# An Antibody Fv Against Campylobacter ThiS

Our starting design was an antibody Fv modelled against the glycine-rich tail and neighbouring surface of ThiS, a thiamine biosynthesis protein from Campylobacter.

Target: MKIKINGEFAEVSEGLSVFEYLEQNGFCLDRVAVEKDGEILSKTLWKATNLSDGKSYEIVEFVGGG

Starting design: VH: QVQLVQSGAEVKKPGASVKVSCKASGYTSKIELSNWMRQAPGQGLEWMGWIMVYDSDTKYADKFQGRVTFTLDTSISTAYMELSRLRSDDTAVYYCARHISVGKRTKPYWGQGTLVTVSS VL: DVVMTQSPLSLPVTLGQPASISCRSSQSLLASNGNNYLHWYLQKPGQSPQLLIYKASNRDSGVPDRFSGSGSGTDFTLKISRVEAEDVGVYYCMQALGSTSTFGQGTKLEIK

This is the structural model for those sequences.
């Protein structure tokens, strides 16, 4: 299925959670935030939230932190 | 324009606590990570930890675990660092650095630093 | 803990000449996404640190193109192609892989 992530369409498996997506793509889970359709998706919901067709996601990585 | 302003210099006695504030003004997003660092006189930068704004999750450097607490007051866009059981080698300039979204980017903004002097 | 080692610690440079600063990490900073989580900061005299280079090789906005970063894994280099008077200060590398961060000891650049 195609899901809009950071403004681009990505091919993902059906039933893939936000947590699994972040892990598979090498993100540091302590240094990212996720928005689903413009709303912050709590870290506690990442495992319970599957990527959905027709939704958009923003993955914000905090780099250069000092 | 985003600015970070930290609270003023403090003089403390050994055994006391200090609470440094870091207020963001201008543009503030709901996605923010606040880092804390310190720099002893004539020394290099030392990372103390971070706090995530939206869920208040924290990470403390092992050296400070048990003595440092980070908190937030989002209603006034202010992050706080409290260091307890102060000793003379805690004398340093303390910095906040906040990752604040500006447009589609995040980048760290640094406060001006807060001198904390611990002396008997 | 990840240890970051800079060399040299003191770097006197003639105005207009190149400068090079090395940073070594005790662990690889290369993530599975292909990024190196190594950043460079400059602290000018009397100022707060400022970001120069993020993810090993990307200049932050407003940073002159005479600054460049390179390297991968454990070995990283910051280069200044022609040193200017405003480049004086202390340069720090910093790792931010995973949940913790570590600064190098700093390299003090001076005009001789």
């Amino acid at each position: 299925m195609k899901i809009k992530i950071n403004g681009e369409f990505a091919e993902v498996s059906e039933g893939l959670s936000v947590f699994e997506y972040l892990e598979q793509n090498g993100f540091c889970l302590d240094r990212v935030a996720v928005e689903k359709d413009g709303e912050i998706l709590s870290k506690t919901l990442w495992k319970a939230t599957n990527l959905s067709d027709g939704k958009s996601y923003e993955i914000v990585e905090f780099v250069g932190g000092g | 324009q985003v600015q970070l302003v930290q609270s003023g210099a403090e003089v403390k006695k050994p055994g006391a606590s200090v609470k440094v504030s870091c207020k963001a003004s201008g543009y503030t997003s709901k996605i923010e990570l606040s880092n804390w660092m310190r720099q002893a006189p004539g020394q290099g930068l030392e990372w103390m930890g971070w706090i995530m704004v939206y869920d208040s999750d924290t990470k403390y450097a092992d050296k400070f675990q048990g003595r440092v607490t980070f908190t937030l007051d989002t209603s006034i866009s202010t992050a706080y660092m409290e260091l307890s059981r102060l000793r003379s080698d805690d004398t340093a300039v303390y910095y906040c650095a906040r990752h604040i979204s500006v447009g589609k980017r995040t980048k760290p903004y640094w406060g001006q630093g807060t001198l904390v002097t611990v002396s008997s | 803990d990840v240890v970051m080692t800079q060399s040299p610690l003191s770097l006197p440079v003639t105005l207009g000449q190149p400068a090079s600063i090395s940073c070594r990490s005790s662990q690889s900073l290369l993530a599975s996404n292909g990024n190196n989580y190594l950043h460079w900061y400059l602290q000018k005299p009397g100022q707060s640190p400022q970001l120069l280079i993020y993810k090993a090789s990307n200049r932050d906005s407003g940073v002159p193109d005479r600054f460049s970063g390179s390297g991968s894994g454990t070995d990283f280099t910051l280069k200044i192609s022609r040193v200017e008077a405003e480049d004086v200060g202390v340069y720090y590398c910093m790792q931010a892989l995973g949940s913790t961060s570590t600064f190098g000891q700093g390299t003090k650049l001076e005009i001789k």

Numbering is sequential along each chain. Binder residues carry VH or VL, and all others belong to ThiS.

VH Ile31, VH Leu33 and VH Met52 gathered around the target's Phe62, while the tail, Gly64 to Gly66, lay between the antibody chains. VL made polar contacts with Arg31 and Glu61.

Every structure and binding outcome here came from computation, not experiment. Each candidate was compared with the parent sequence, the best design up to that point.

## The VH loops around Ile40 and Phe62

We begin with VH aspartate 55 to leucine, in CDR-H2, which left predicted binding about the same. The aspartate had only grazed Lys43. The leucine rested against Ser42, but neighbouring VH Tyr54 lost contact with Ala33, perhaps an even trade. The parent sequence stayed.

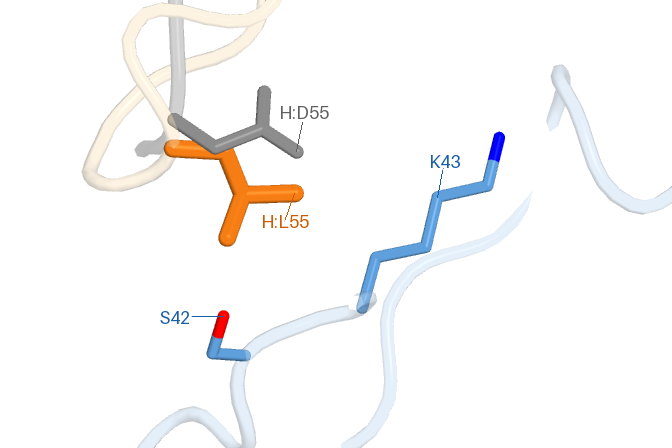
VH aspartate 55 to leucine near Ser42 and Lys43, with the old side chain gray, the new one orange and target residues blue. Each close-up shows one of several predicted models, with close polar atoms joined by dashes; some don't hold up in repeat predictions, and the text doesn't count them.

In CDR-H1, VH leucine 33 to isoleucine made no clear predicted difference and was set aside. Both isomers lay against Phe62, suggesting that the ring accepted either hydrophobic shape.

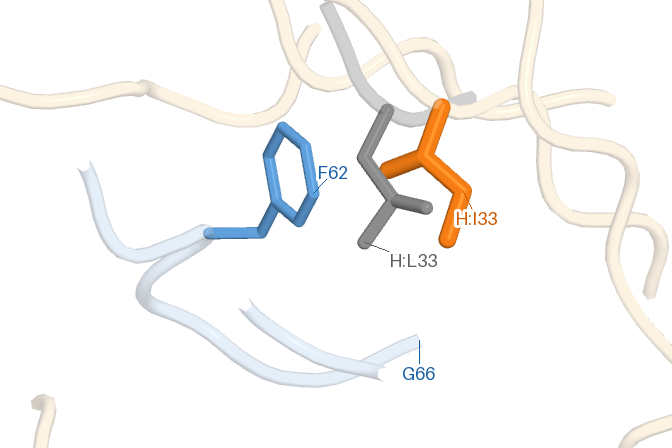
VH leucine 33 to isoleucine, with the target's Phe62 and Gly66.

Reversing a charge in that loop, VH lysine 30 to glutamate, was predicted to be neutral too. The lysine had leaned on Ile40, which the glutamate hardly reached, so that contact apparently mattered little. The lysine stayed.

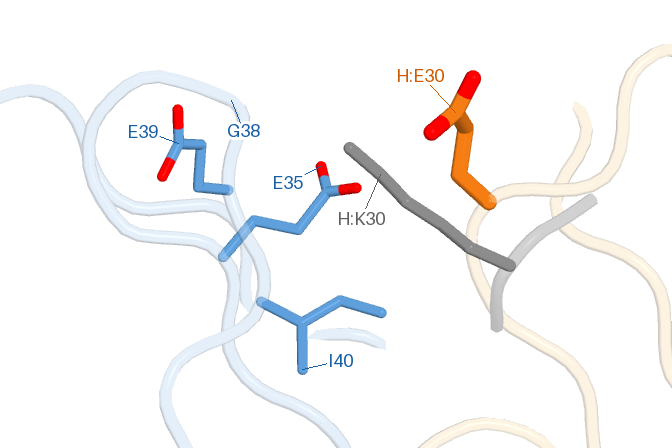
VH lysine 30 to glutamate, near the target's Glu35, Glu39 and Ile40.

## The VL loops and the glycine tail

With VL alanine 96 to threonine, in CDR-L3, predicted binding held level. Where alanine had skimmed Arg31, threonine packed against it and Gly65, and its backbone hydrogen-bonded to Arg31. The added contacts brought no evident benefit, and the mutation was dropped.

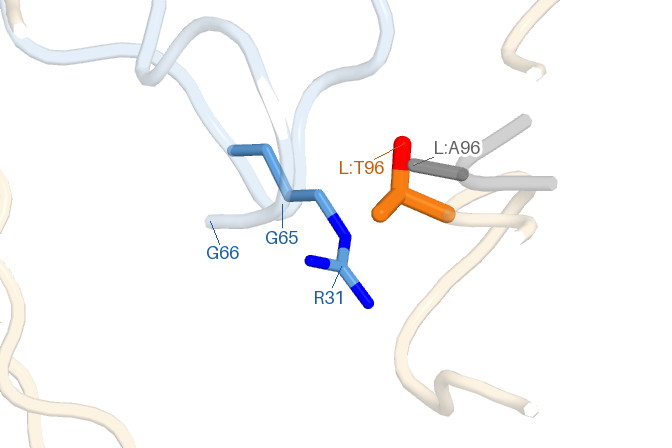
VL alanine 96 to threonine, beside the target's Arg31, Gly65 and Gly66.

The next candidate paired VL serine 32 to leucine with VL asparagine 33 to serine and was predicted to bind much like the parent sequence, which remained. Both CDR-L1 positions sat near Gly26 before and after, with the new serine resting on it and the leucine brushing Glu23. These contacts were probably too peripheral to matter.

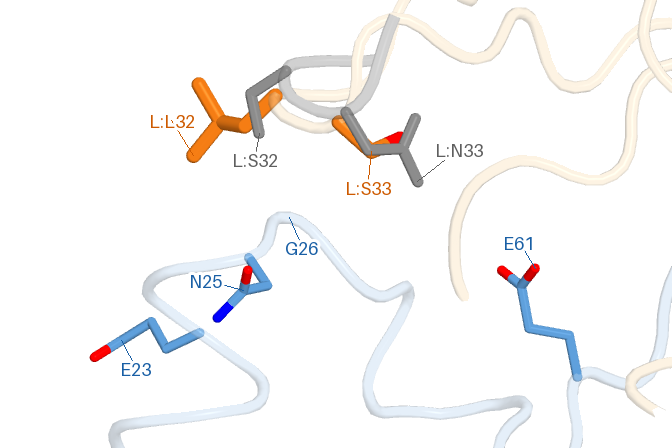
VL serine 32 to leucine and VL asparagine 33 to serine, near the target's Glu23, Asn25 and Gly26.

Together, VH glutamate 32 to arginine and VL serine 101 to tyrosine were predicted to impair binding, and neither was kept. The glutamate had lightly touched Phe62, and the serine had hydrogen-bonded to Arg31. A bulky ring might disrupt that bond, but this candidate could not be placed reliably, leaving the cause open.

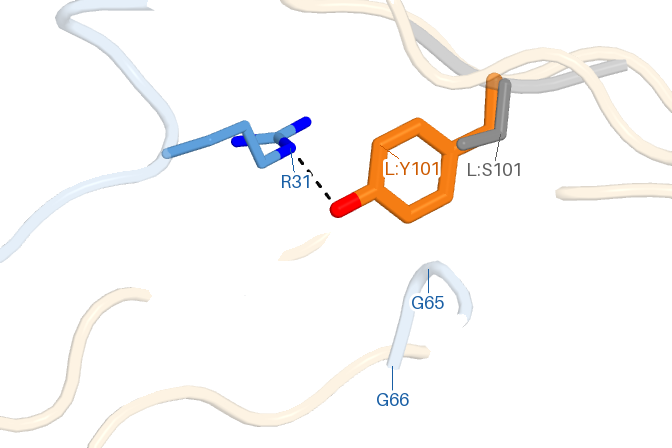
VL serine 101 to tyrosine, with the target's Arg31, Gly65 and Gly66.

VH histidine 99 to tryptophan, in CDR-H3, was predicted to improve binding and entered the parent sequence. Both residues touched Phe62 and hydrogen-bonded to the Val63 backbone, but tryptophan exchanged contacts with Gly64 and Gly65 for packing against Val63 and Gly66. VH Asn35 also gained a hydrogen bond to the Gly66 backbone. The larger ring plausibly filled the space beside the slender tail better.

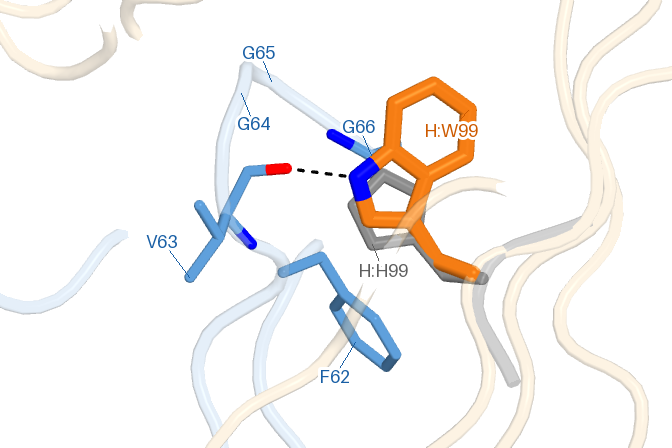
VH histidine 99 to tryptophan, alongside target residues Phe62 through Gly66.

Back in CDR-L1, a candidate combining VL asparagine 33 to threonine with VL tyrosine 37 to valine was predicted to bind worse and was discarded. Threonine still touched Gly26 but lacked the asparagine's hydrogen bond to its backbone, while valine lost the tyrosine's bond to Glu61. Either loss could have contributed.

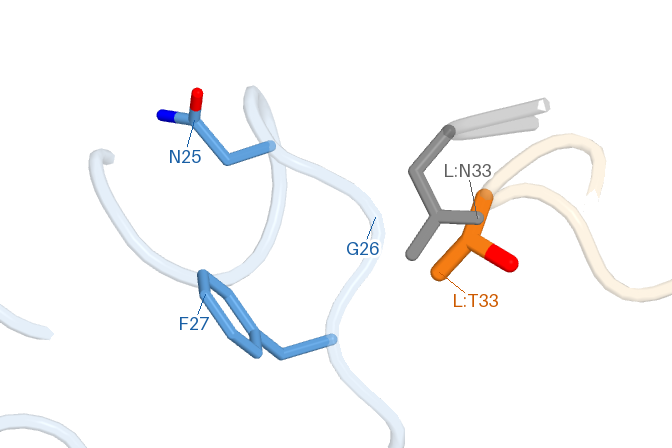
VL asparagine 33 to threonine, beside the target's Asn25, Gly26 and Phe27.

VH leucine 33 to tryptophan produced no appreciable change in predicted binding, so leucine stayed. The ring kept Phe62 and Gly66 and added Arg31 and Gly65, but VH Asn35 and VL His39 lost hydrogen bonds to the tail. New packing may have merely offset those losses.

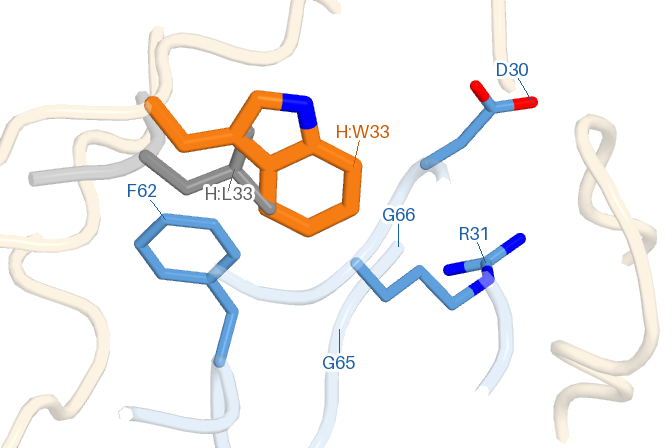
VH leucine 33 to tryptophan, among the target's Arg31, Phe62, Gly65 and Gly66.

## The surface around Val60

Changing VH threonine 106 to leucine, in CDR-H3, was predicted to impair binding, and threonine was retained. It had hydrogen-bonded to the backbone of Glu61 and Val63. Leucine packed against Val60 and Phe62 and made a main-chain bond with Val63, but that apparently could not replace a hydroxyl suited to the target's polar backbone.

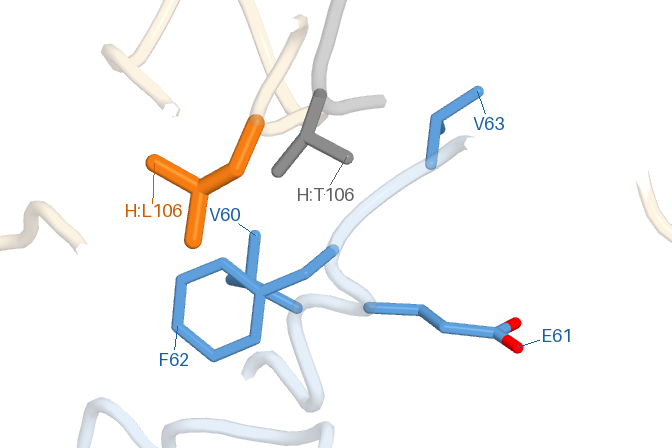
VH threonine 106 to leucine, along target residues Val60 through Val63.

The candidate carrying VH isoleucine 31 to tyrosine was predicted to bind worse and went no further. Isoleucine had nestled among Ala33, Glu35, Ile40, Val60 and Phe62. Tyrosine kept all but Phe62, suggesting that a compact, branched side chain fitted this largely hydrophobic patch better than a long, flat one.

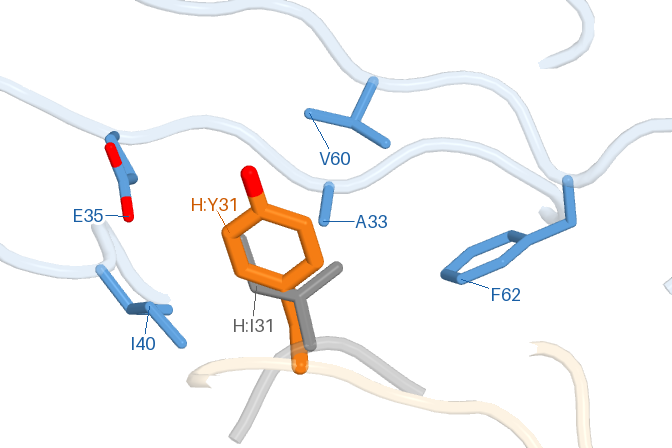
VH isoleucine 31 to tyrosine, among the target's Ala33, Glu35, Ile40, Val60 and Phe62.

For VH serine 101 to tyrosine, the prediction was improved binding, and the mutation was carried forward. The CDR-H3 serine had made no lasting target contact, whereas tyrosine reached Val60, probably covering hydrophobic surface on that strand. VH Thr106 also gained a main-chain hydrogen bond with Val63.

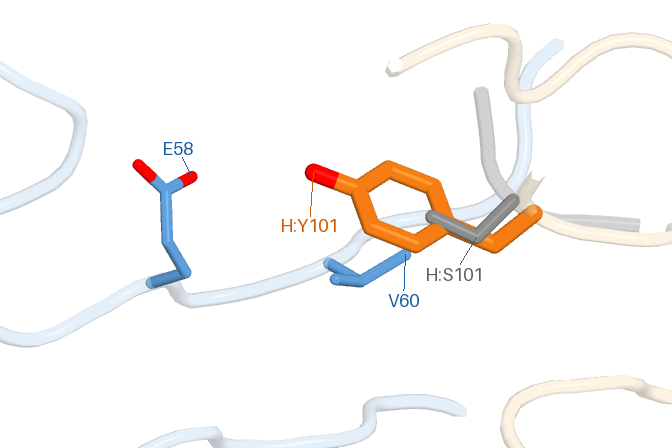
VH serine 101 to tyrosine, with the target's Glu58 and Val60.

## The loops bearing Asp30 and Lys43

In CDR-H2, VH tyrosine 54 to tryptophan was predicted to bind about equally well, and tyrosine stayed. Tryptophan kept the Ile40 contact and added Ala33 and Phe62, while VH Trp50 lost its contact with Asp30. Either aromatic ring seemed adequate here.

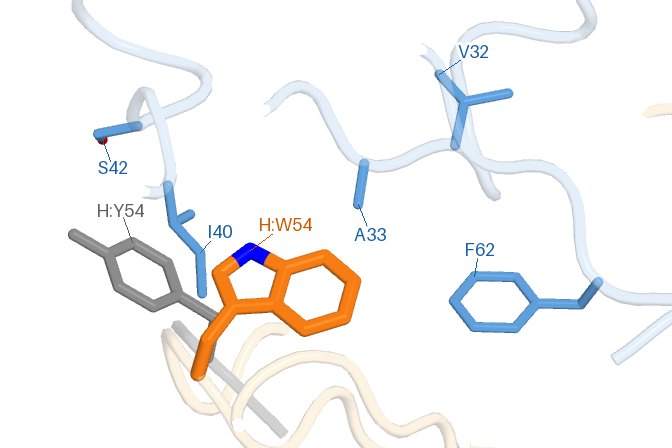
VH tyrosine 54 to tryptophan, near the target's Ala33, Ile40 and Phe62.

Predicted binding was essentially unmoved by VL leucine 97 to histidine, which was not adopted. Both residues only skirted Arg31, with histidine also brushing Cys28, so this side chain probably contributed little.

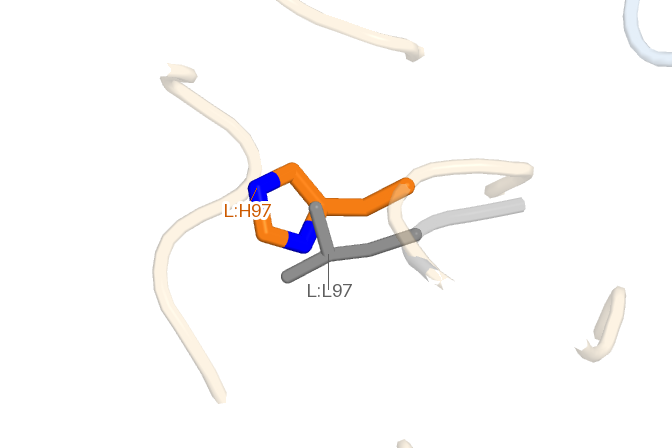
VL leucine 97 to histidine, with no target residue close enough to be drawn.

VH tryptophan 50 to phenylalanine and VH aspartate 55 to asparagine were jointly predicted to improve binding, and both joined the parent sequence. Their own contacts hardly changed: the smaller ring still lay against Asp30 and Arg31, and asparagine still just grazed Lys43. Around them, VH Tyr54 gained a hydrogen bond to the Lys43 backbone, and VL Ser99 gained one to Asp30. VH Asp57 no longer sat near the like-charged Asp30, though it lost its salt bridge with Lys43. The benefit may have come from this rearrangement, but neither mutation could be credited alone.

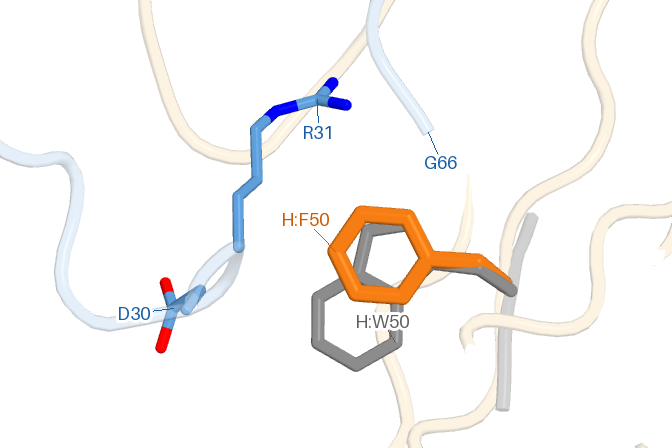
VH tryptophan 50 to phenylalanine, with the target's Asp30, Arg31 and Gly66.

With VH glutamate 32 to methionine and VL alanine 96 to leucine, the candidate was predicted to bind far worse and was rejected. Methionine lost the glutamate's faint touch on Phe62. Leucine traded the alanine's Gly65 contact for Val63 and a backbone hydrogen bond to Arg31. The binder shifted, and VH Leu33 and VH Asn35 lost their contacts with Gly66. Leucine may have crowded a space that had earlier tolerated threonine, although the methionine could also have been responsible.

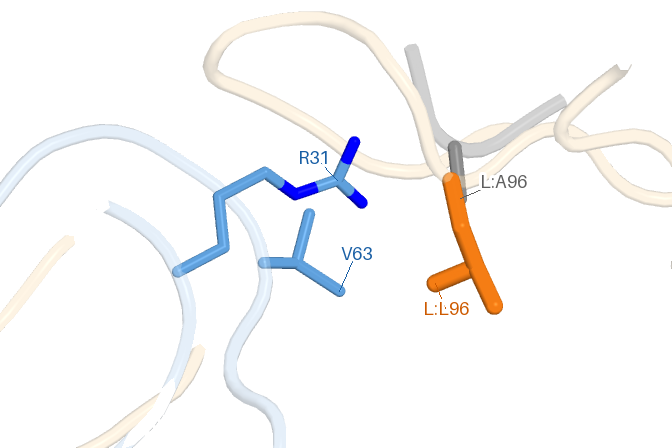
VL alanine 96 to leucine near the target's Arg31 and Val63, with the old binder overlaid on the new pose.

VH tyrosine 54 to valine was predicted to impair binding, so tyrosine remained. It had rested on Ile40 and Ser42 and hydrogen-bonded to the Lys43 backbone, whereas valine scarcely reached Ile40. Since tryptophan had been tolerated, this position seemed to need a large ring's reach.

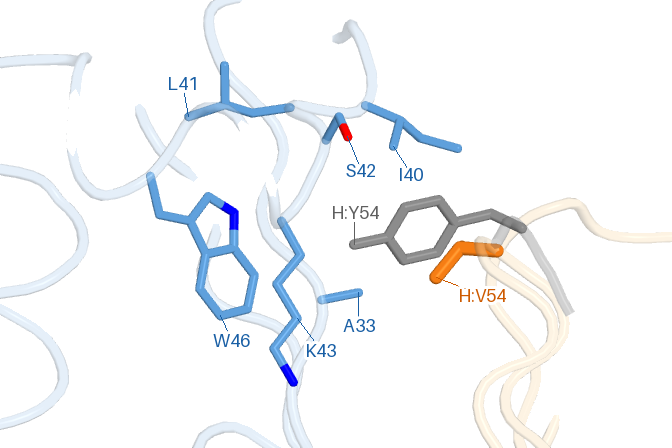
VH tyrosine 54 to valine, near the target's Ile40, Ser42 and Lys43.

## The whole interface

The best design overall combined four VH mutations: histidine 99 to tryptophan, serine 101 to tyrosine, tryptophan 50 to phenylalanine and aspartate 55 to asparagine. It was predicted to bind far better than the start, with moderate confidence in the modelled interface.

Final design: VH: QVQLVQSGAEVKKPGASVKVSCKASGYTSKIELSNWMRQAPGQGLEWMGFIMVYNSDTKYADKFQGRVTFTLDTSISTAYMELSRLRSDDTAVYYCARWIYVGKRTKPYWGQGTLVTVSS VL: DVVMTQSPLSLPVTLGQPASISCRSSQSLLASNGNNYLHWYLQKPGQSPQLLIYKASNRDSGVPDRFSGSGSGTDFTLKISRVEAEDVGVYYCMQALGSTSTFGQGTKLEIK

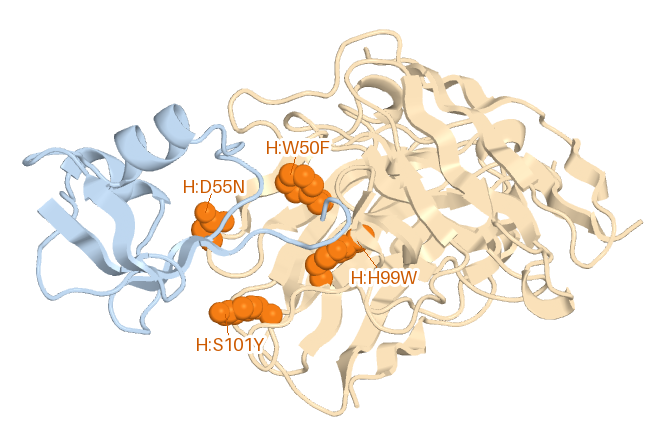
The final complex, with ThiS pale blue, the binder pale orange and side chains that differ from the start as orange spheres.

So what did ThiS want from a binder? The predictions favored hydrophobic cover from Val60 to the tail: compact isoleucine at VH 31, tryptophan at VH 99 and tyrosine at VH 101. They also favored a large aromatic at VH 54 beside Ile40 and, as a pair, phenylalanine at VH 50 with asparagine at VH 55.

Among polar contacts, they favored a small hydroxyl-bearing residue at VH 106 for the target's backbone. Keeping VL Tyr37 for Glu61 and VL Ser101 for Arg31 also looked preferable, though that evidence came from paired mutations.

The changes to avoid, by these predictions, were tyrosine at VH 31, valine at VH 54, leucine at VH 106 and especially leucine at VL 96 together with methionine at VH 32. Extra packing alone was often not enough, particularly when it cost hydrogen bonds to the target's backbone.